# Stepwise substitution of a nanobody directed at a BON domain protein from Roseimaritima

The target is a BON domain protein from Roseimaritima, possibly one domain of a longer chain.

Target sequence: MQRPDEILARVDSALKTHPHLRRVLVKSQHQEDRVVLSGSVDTFFLKQMAQEAVRDIPGVDEIDNQLSVDYLP

The binder is a nanobody of 118 residues, numbered sequentially along the chain rather than by an antibody scheme.

Starting nanobody sequence: QVKLEESGGGLVQAGGSLRLSCAASGRTFIIKLMGWFRQTPGKERELVAAIEWESGSTHYADSVKGRFTISRDNAKSTVYLQMNSLKPEDTAVYYCAALNTDLTEEYWGPGTQVTVSS

Computed backbone of the complex, before any changes:
């Protein structure tokens, strides 16, 4: 049985080592193995890549993707 | 400017196959990532597959793993999506997308309809 903080540590590590997703933040929610992605990315493409990268991590069941897309002027 | 054009969509029977193509044109655009998204009415566009242009590394949504294959032809600045074992749930408008080297500019094609009959 994995603890939520162990799942979050794996998610954070994966994001920090990802070539394009180092600035994506992760936090847990109380609901069932739900992982929340927060922070901002510059493109919608990256927002959806972050979600998929996290989905592949063992112990992650549901993802609430709250990343904002802040397009640069 | 960069222009993306999709082709290859259409109507296919469940269990069948389609191959989508997306050609990028534009003299000043250097591609870092290209990929395919799909969208059904009332829902947000979802990632289907992406490819890192230089390395060729691929990424897939869980729902398509083992059935879809993304590839690219560097000389033609073209990305392909081979879609096998199609299901009615795959029915959507498929959009080609590309990101520049700084990952700050994204470009989208107009989309191509894929309809999978049950």

The site on the target centres on a helical stretch from Phe44 to Met49, with Glu52, Arg55 and Asp56 further along the helical surface. Loops supply His20, Asp42, Thr43, Tyr71 and Leu72 around it. The surface is thus greasy and aromatic in the middle, with polar and charged groups at its rim.

In the starting nanobody, Leu99 of CDR3 lies against target Thr43, Phe45 and Leu46, while Leu33 of CDR1 covers His20, Phe45 and Met49. Glu106 of CDR3 hydrogen-bonds to the backbone of Phe44 and Phe45 and to Tyr71. Glu52 of CDR2 hydrogen-bonds to His20. Framework residues Phe37, Glu44, Arg45 and Trp108 all touch Phe44.

All structures are modelled, and whether a substitution strengthens, weakens or preserves binding was judged by computation, not by measurement. Each trial is compared with the incumbent, the best design so far, which at first is the starting nanobody.

## 1. Aspartate in place of Thr104

This CDR3 substitution is predicted to bind about as well as the incumbent, which stays in place. Thr104 touches target Asp42 and Leu72; Asp104 keeps the first contact and loses the second. The new acid sits beside another acid, so little attraction is expected there, which may be why nothing is gained.

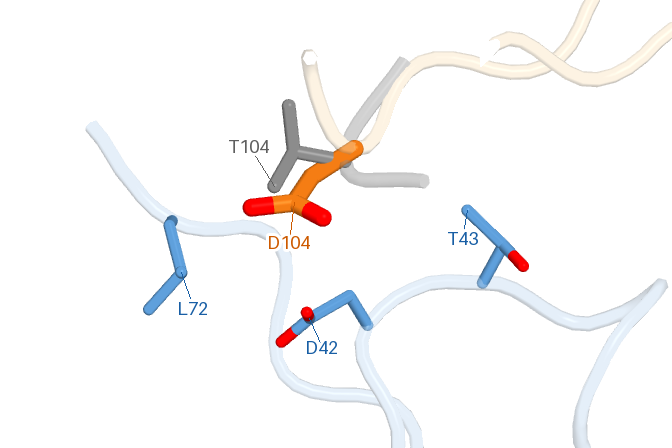
Aspartate in place of Thr104, with the old side chain in gray, the new one in orange and target residues Asp42, Thr43 and Leu72 in blue. Only one of the repeated predictions is pictured each time, with dashes for its possible hydrogen bonds; some don't hold up in repeat predictions, and the text doesn't count them.

## 2. Aspartate in place of Glu52 and of Glu106

With both substitutions, the nanobody is predicted to bind better and becomes the incumbent. Asp52, in CDR2, keeps the hydrogen bond and the packing to His20. Asp106, in CDR3, keeps its hydrogen bonds to Tyr71 and to the backbone of Phe44 and Phe45, while its packing moves from Phe44 to Phe45. Leu103 loses its contact with Leu46. Aspartate has the same charge as glutamate on a shorter side chain, which may suit these close contacts, but the trial cannot say which position matters more.

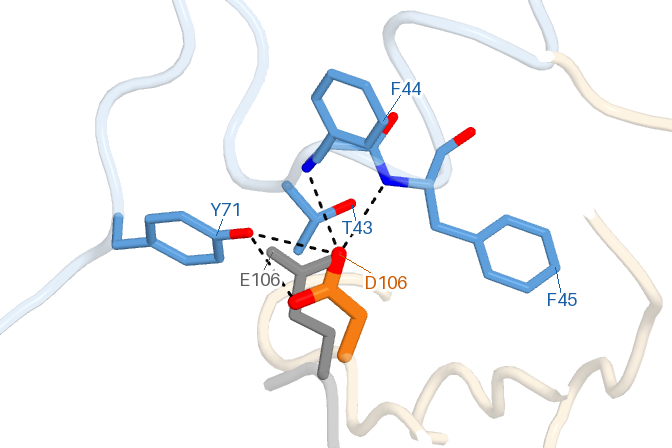
Aspartate in place of Glu106, beside target residues Thr43, Phe44, Phe45 and Tyr71.

## 3. Aspartate in place of Lys32

The prediction puts this CDR1 substitution level with the incumbent, which is retained. Lys32 lies against target His20, whereas Asp32 forms a hydrogen bond to it. Elsewhere, His59 of the nanobody now packs on target Glu52 and hydrogen-bonds to target Asp56. Exchanging one contact with His20 for another may roughly balance out; the contacts do not show why the extra ones from His59 bring no gain.

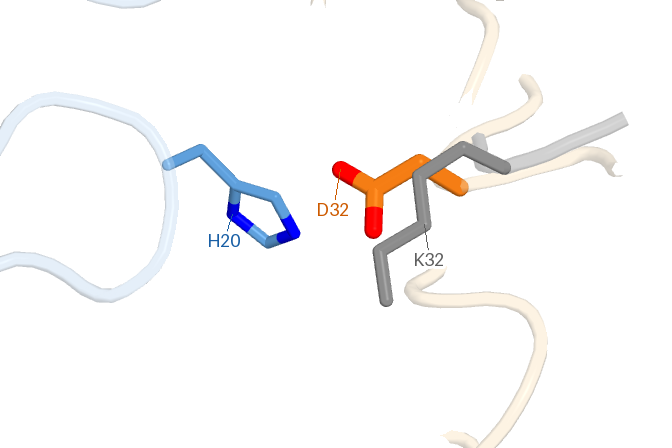
Aspartate in place of Lys32, next to target residue His20.

## 4. Glycine in place of Leu103

This single CDR3 substitution comes out ahead in the prediction and is carried forward. In the incumbent, Leu103 is only loosely near His20, Asp42, Thr43 and Leu46. Gly103 has no side chain to place there, and its backbone hydrogen-bonds to Thr43. His59 also gains its contacts with target Glu52 and Asp56. A plausible reading is that a bulky side chain with no firm partner is worth less here than a close approach of the backbone.

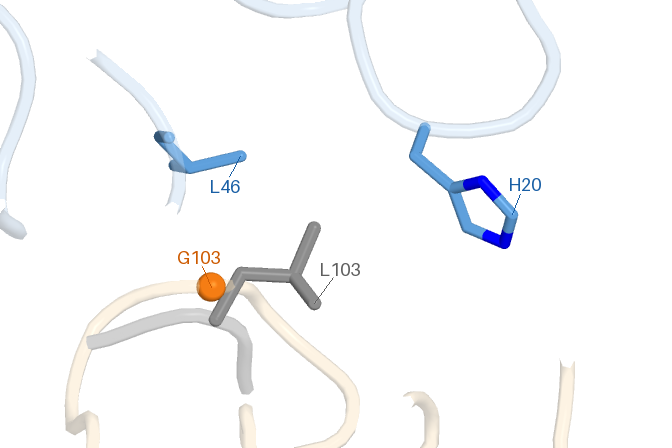
Glycine in place of Leu103, with target residues His20 and Leu46.

## 5. Glutamine in place of Glu105

No real change is predicted for this CDR3 substitution, and the incumbent stands. Glu105 sits at the edge of the interface, with only a marginal approach to Thr43, and Gln105 does the same. The two side chains are nearly equal in size, and the lost charge has no close partner on the target, so a neutral result is unsurprising.

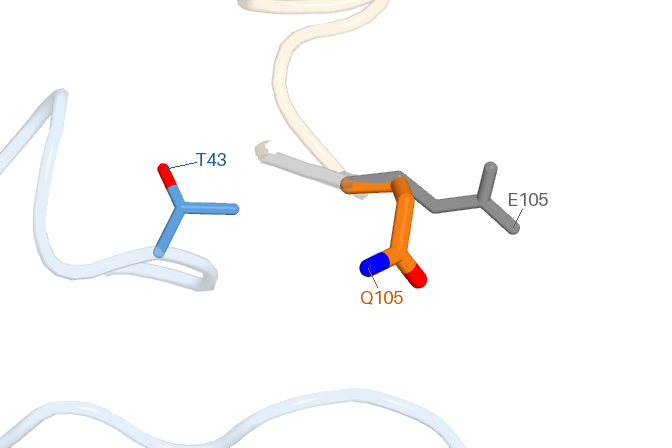
Glutamine in place of Glu105, near target residue Thr43.

## 6. Serine in place of Leu99

This lone CDR3 substitution is predicted to bind far worse, and the incumbent is kept. Leu99 rests on Thr43, Phe45 and Leu46, in the greasy centre of the site. With Ser99 the modelling does not settle on a trustworthy arrangement, so its new contacts cannot be read. Serine is small and polar, and probably cannot replace the hydrophobic cover that leucine gives.

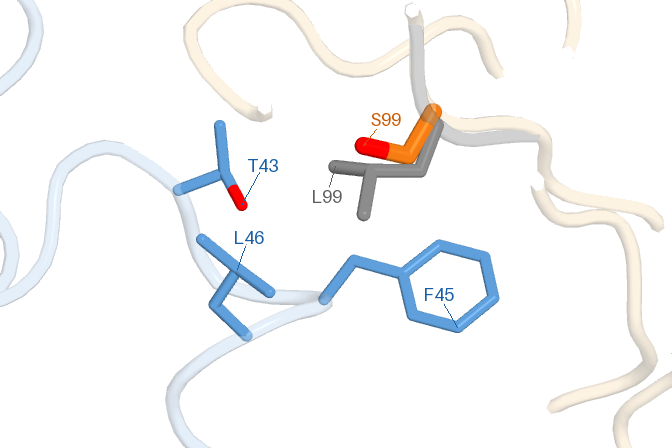
Serine in place of Leu99, with target residues Thr43, Phe45 and Leu46.

## 7. Glycine in place of Leu33, serine in place of Ala97, lysine in place of Leu99, tyrosine in place of Gly103

Together these four substitutions bring a large predicted loss, and the incumbent remains. Before the change, Leu33 covers His20, Phe45 and Met49, Ala97 touches Phe45, Leu99 rests on Thr43, Phe45 and Leu46, and the backbone of Gly103 bonds to Thr43. No reliable pose follows. Removing two leucines from a hydrophobic surface is a likely contributor, though the shares of the four cannot be separated.

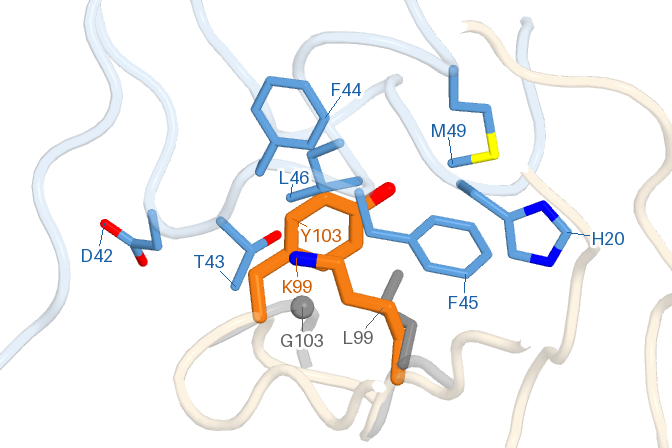
Tyrosine in place of Gly103 and lysine in place of Leu99, laid onto the earlier design's pose, with target residues from His20 and Asp42 to Met49.

## 8. Proline in place of Leu33, glutamine in place of Glu105

The pair is predicted to bind far worse than the incumbent, which is unchanged. Pro33 still touches His20 and Met49 but no longer reaches Phe45, and the salt bridge between the nanobody's Glu44 and target Lys47 disappears. Gln105 hovers near Thr43 as before, and was neutral alone on this same incumbent. Suspicion therefore falls on Pro33, perhaps because it leaves part of an aromatic surface uncovered.

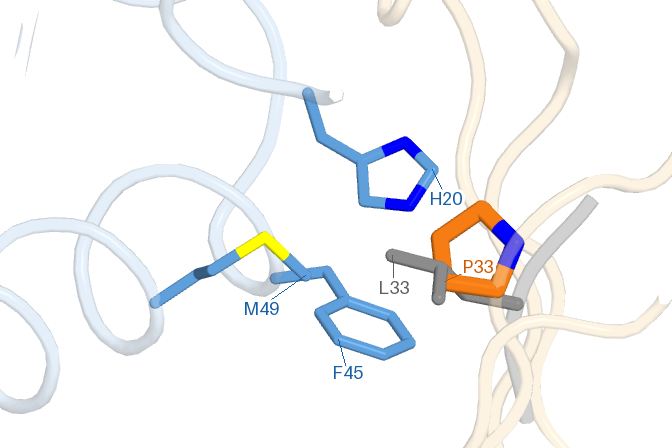
Proline in place of Leu33, with target residues His20, Phe45 and Met49.

## 9. Glutamate in place of Asp52 and of Asp106

Restoring both glutamates puts the design far behind in the prediction, so the incumbent holds. Glu52 now has no steady contact with the target, where Asp52 bonded to His20. Glu106 keeps its hydrogen bonds to Tyr71 and to the backbone of Phe44 and Phe45, with packing back on Phe44 instead of Phe45. Lys32 also leaves His20, and the salt bridge from Glu44 to target Lys47 is lost, while Phe37 gains Phe44 and Thr104 gains Asp42. The charge is unchanged, so the longer side chains may be what fits less well.

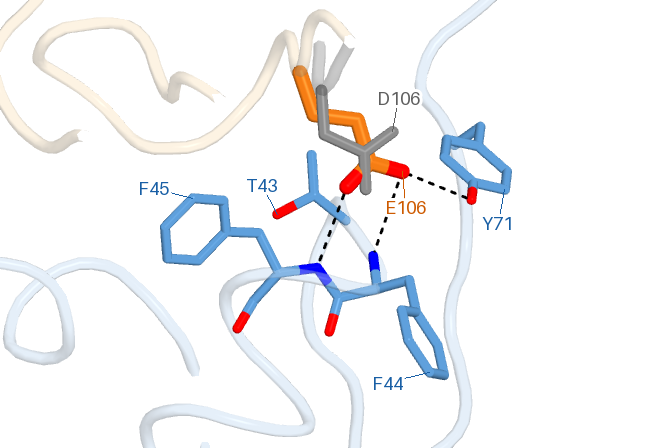
Glutamate in place of Asp106, with target residues Thr43, Phe44, Phe45 and Tyr71.

## 10. Serine in place of Ile30, glutamate in place of Asp52, isoleucine in place of Thr101, leucine in place of Gly103

This combination is predicted to bind worse, and the incumbent stays. Positions 30 and 101 have no steady target contact before or after. Glu52 this time keeps both its hydrogen bond and its packing to His20. Leu103 packs on His20, but the backbone bond from Gly103 to Thr43 is gone, as are the contacts of His59 with target Glu52 and Asp56. The return of a bulky side chain at 103 may contribute, without being isolated here.

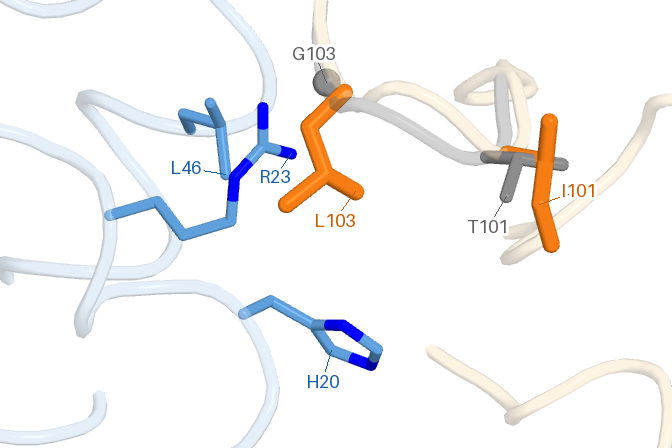
Leucine in place of Gly103 and isoleucine in place of Thr101, with target residues His20, Arg23 and Leu46.

## 11. Glycine in place of Leu33, arginine in place of Gly35, glutamine in place of Leu99, phenylalanine in place of Gly103

A large loss is predicted for the four together, and the incumbent is not replaced. The starting point has Leu33 and Leu99 covering the hydrophobic centre, Gly35 just within reach of Phe45, and Gly103 bonded through its backbone to Thr43. The variant's placement is too uncertain to interpret. Polar glutamine is a poor match for the surface under Leu99, which may be part of the problem.

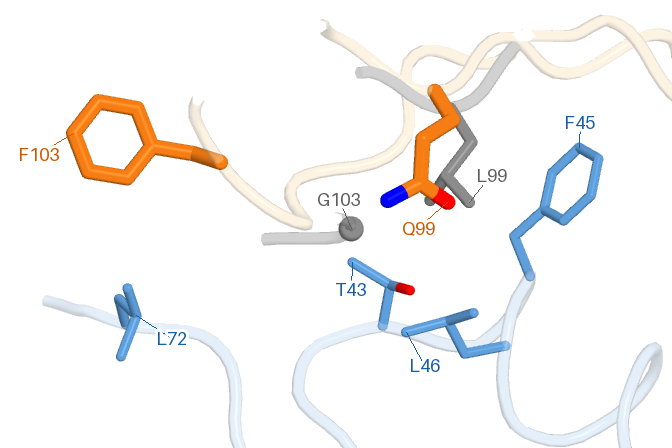
Glutamine in place of Leu99 and phenylalanine in place of Gly103, laid onto the earlier design's pose, with target residues Thr43, Phe45, Leu46 and Leu72.

## 12. Asparagine in place of Asp52 and of Gly103, tyrosine in place of Leu99 and of Asp106

Here too the design falls far behind in the prediction, and the incumbent carries on. Asp52 and Asp106 had supplied hydrogen bonds to His20, to Tyr71 and to the backbone of Phe44 and Phe45. Both acids are now gone, and the model offers no dependable view of what replaces them. Losing two negative charges may matter, but Leu99 and Gly103 change as well.

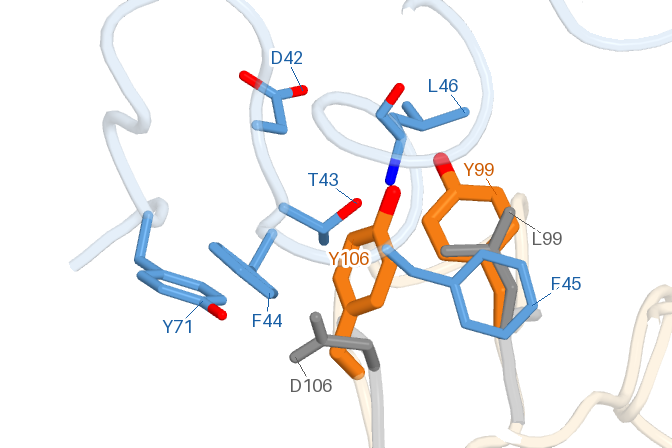
Tyrosine in place of Asp106 and of Leu99, laid onto the earlier design's pose, with target residues Asp42 to Leu46 and Tyr71.

## 13. Aspartate in place of Phe29, isoleucine in place of Leu99

This pair is predicted to bind worse, so the incumbent is retained. Residue 29, in CDR1, has no steady contact with the target in either form. Ile99 still lies on Phe45 and Leu46 but gives up Thr43. Isoleucine is as hydrophobic as leucine but shaped differently, so fit may be at issue; a cost from Asp29 cannot be excluded.

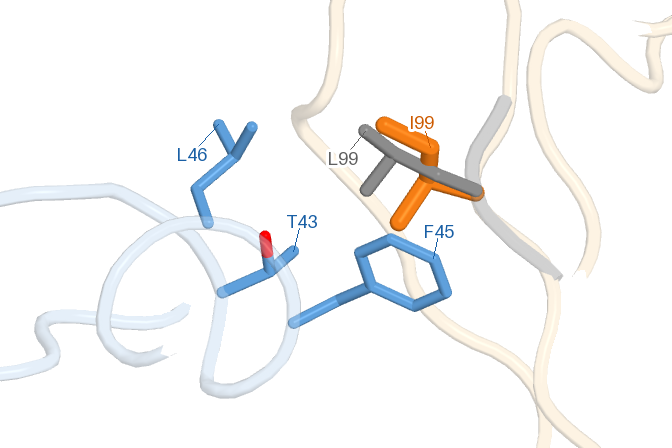
Isoleucine in place of Leu99, with target residues Thr43, Phe45 and Leu46.

## 14. Leucine in place of Ala98, glutamine in place of Leu99, aspartate in place of Thr104, arginine in place of Asp106

The four CDR3 substitutions are together predicted to bind far worse, leaving the incumbent as it was. Ala98 only grazes Phe45, and Thr104 touches Leu72. Leu99 and Asp106 carry much more, and both are replaced by unlike side chains. No pose can be trusted for the result. Arg106 reverses the charge at a position rich in hydrogen bonds, a probable but unisolated source of trouble.

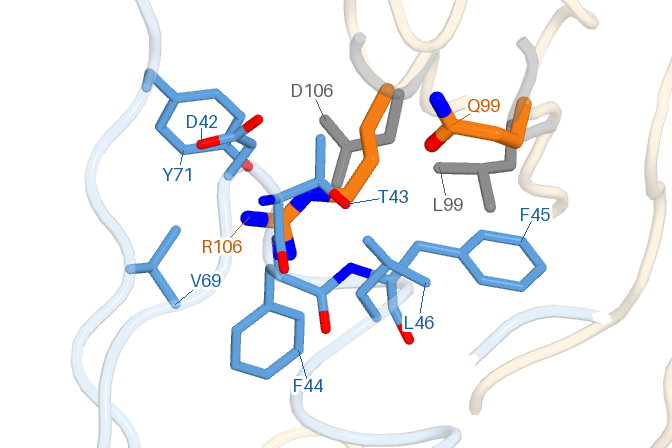
Arginine in place of Asp106 and glutamine in place of Leu99, laid onto the earlier design's pose, with target residues Asp42 to Leu46, Val69 and Tyr71.

## 15. Glutamate in place of Asp52, aspartate in place of Asn100, isoleucine in place of Thr101, leucine in place of Gly103

A large loss is predicted for this set, and the incumbent persists. Glu52 holds its hydrogen bond and packing to His20, and residues 100 and 101 have no steady contact in either form. The one recorded difference is at 103, where packing on His20 replaces the backbone bond to Thr43. That exchange may hurt, but the contacts alone do not account for so large a drop.

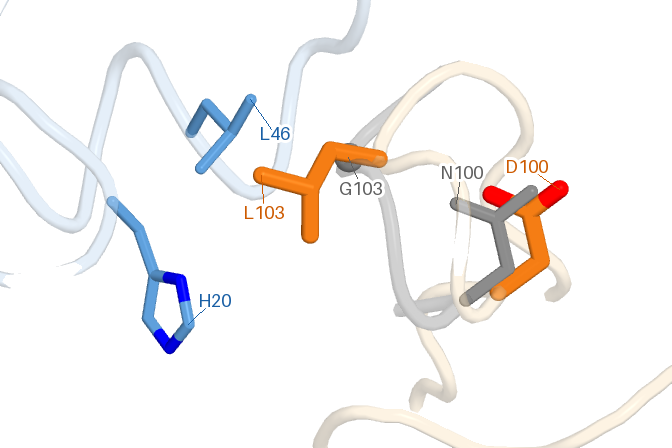
Leucine in place of Gly103 and aspartate in place of Asn100, with target residues His20 and Leu46.

## 16. Serine in place of Asp52, isoleucine in place of Leu99, leucine in place of Gly103, glutamate in place of Asp106

The prediction places this combination far behind the incumbent, which stays. Ser52 keeps a hydrogen bond to His20 but not the packing. Ile99 loses Thr43, Leu103 packs on His20 in place of the backbone bond to Thr43, and Glu106 keeps its hydrogen bonds while shifting from Phe45 to Phe44. Phe37 gains Phe44 and Ala50 gains Phe45. Several small mismatches may add up, though no single one can be blamed.

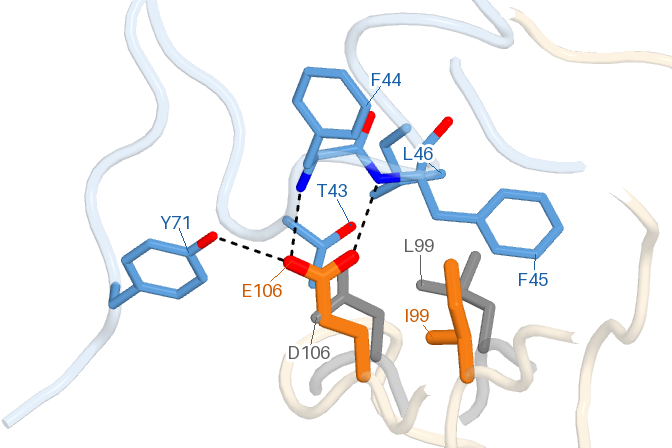
Glutamate in place of Asp106 and isoleucine in place of Leu99, with target residues Thr43 to Leu46 and Tyr71.

## 17. Serine in place of Ile30, aspartate in place of Lys32, proline in place of Leu33, glutamate in place of Thr101

This set is predicted to bind better and becomes the incumbent. Asp32 packs on His20 and hydrogen-bonds to it through its own backbone. Pro33 keeps all three of the contacts Leu33 had, with His20, Phe45 and Met49. Glu101 comes loosely near His20 and Arg23, Ser30 has no steady contact, and Asp52 keeps its hydrogen bond to His20 but not its packing. Added negative charge near Arg23 may help, but the gain belongs to the group.

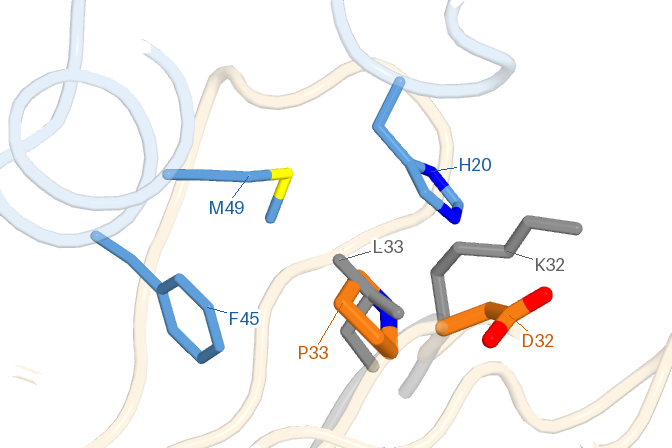
Proline in place of Leu33 and aspartate in place of Lys32, with target residues His20, Phe45 and Met49.

## 18. Glutamine in place of Asp32, threonine in place of Asp52, lysine in place of His59, leucine in place of Glu105

These four substitutions are predicted to bind far worse, and the incumbent is kept. Asp32 and Asp52 both bond to His20, His59 packs on target Glu52 and bonds to target Asp56, and Glu105 lies just short of Thr43. The changed design yields no dependable pose. Removing both acids beside His20 may be costly, but the trial does not separate them from the other two.

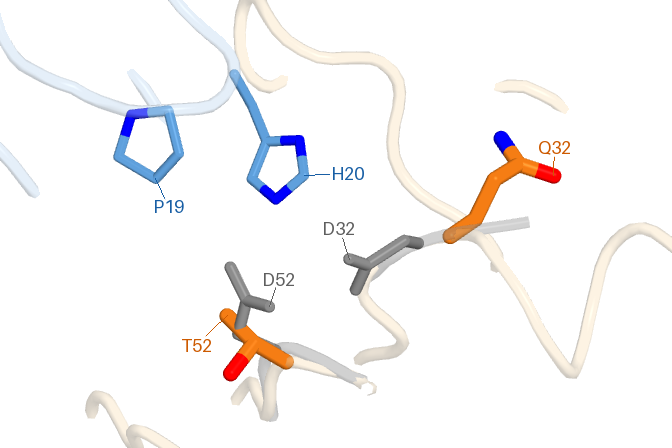
Threonine in place of Asp52 and glutamine in place of Asp32, laid onto the earlier design's pose, with target residues Pro19 and His20.

## The final design

The best design is the incumbent from trial 17, predicted to bind far better than the starting nanobody, with a confidently modelled interface. It carries Ser30, Asp32, Pro33, Asp52, Glu101, Gly103 and Asp106.

Final nanobody sequence: QVKLEESGGGLVQAGGSLRLSCAASGRTFSIDPMGWFRQTPGKERELVAAIDWESGSTHYADSVKGRFTISRDNAKSTVYLQMNSLKPEDTAVYYCAALNEDGTEDYWGPGTQVTVSS

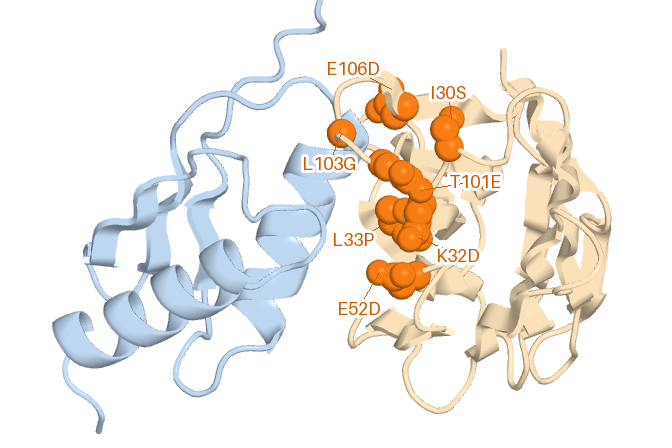
The whole final complex, with the target in pale blue, the nanobody in pale orange and the side chains that differ from the start as orange spheres.

## What this target wants from a binder

The predictions favor a hydrophobic side chain at position 99, over target Thr43, Phe45 and Leu46. Leucine is the best found: serine alone is costly, and every design with lysine, glutamine, tyrosine or isoleucine there falls behind, though always with other changes.

At position 106 they favor a short acid that bonds to Tyr71 and to the backbone of Phe44 and Phe45. Aspartate at 52, facing His20, belongs to the same picture. The two aspartates arrived together and were reversed together, so their separate worth is unknown. Glutamate can keep many of the same contacts, yet no design that returns to it improves.

Position 103 favors glycine, whose gain was seen in isolation and whose backbone bonds to Thr43. Larger side chains there appear only in combinations that lose.

In CDR1, context matters. Aspartate at 32 is neutral alone in an earlier background and part of a gain later. Proline at 33 accompanies a loss when contact with Phe45 is missing and a gain when it is kept, so covering Phe45 looks like the point to protect. His59, near target Glu52 and Asp56, is best left alone until tested singly.

The edge of CDR3 is more forgiving: aspartate at 104 and glutamine at 105 each change little by themselves. The framework residues around Phe44 were never varied, so their importance is only suggested by their contacts. Above all, the predictions advise against polar replacements over the hydrophobic centre and against changing several contact residues at once.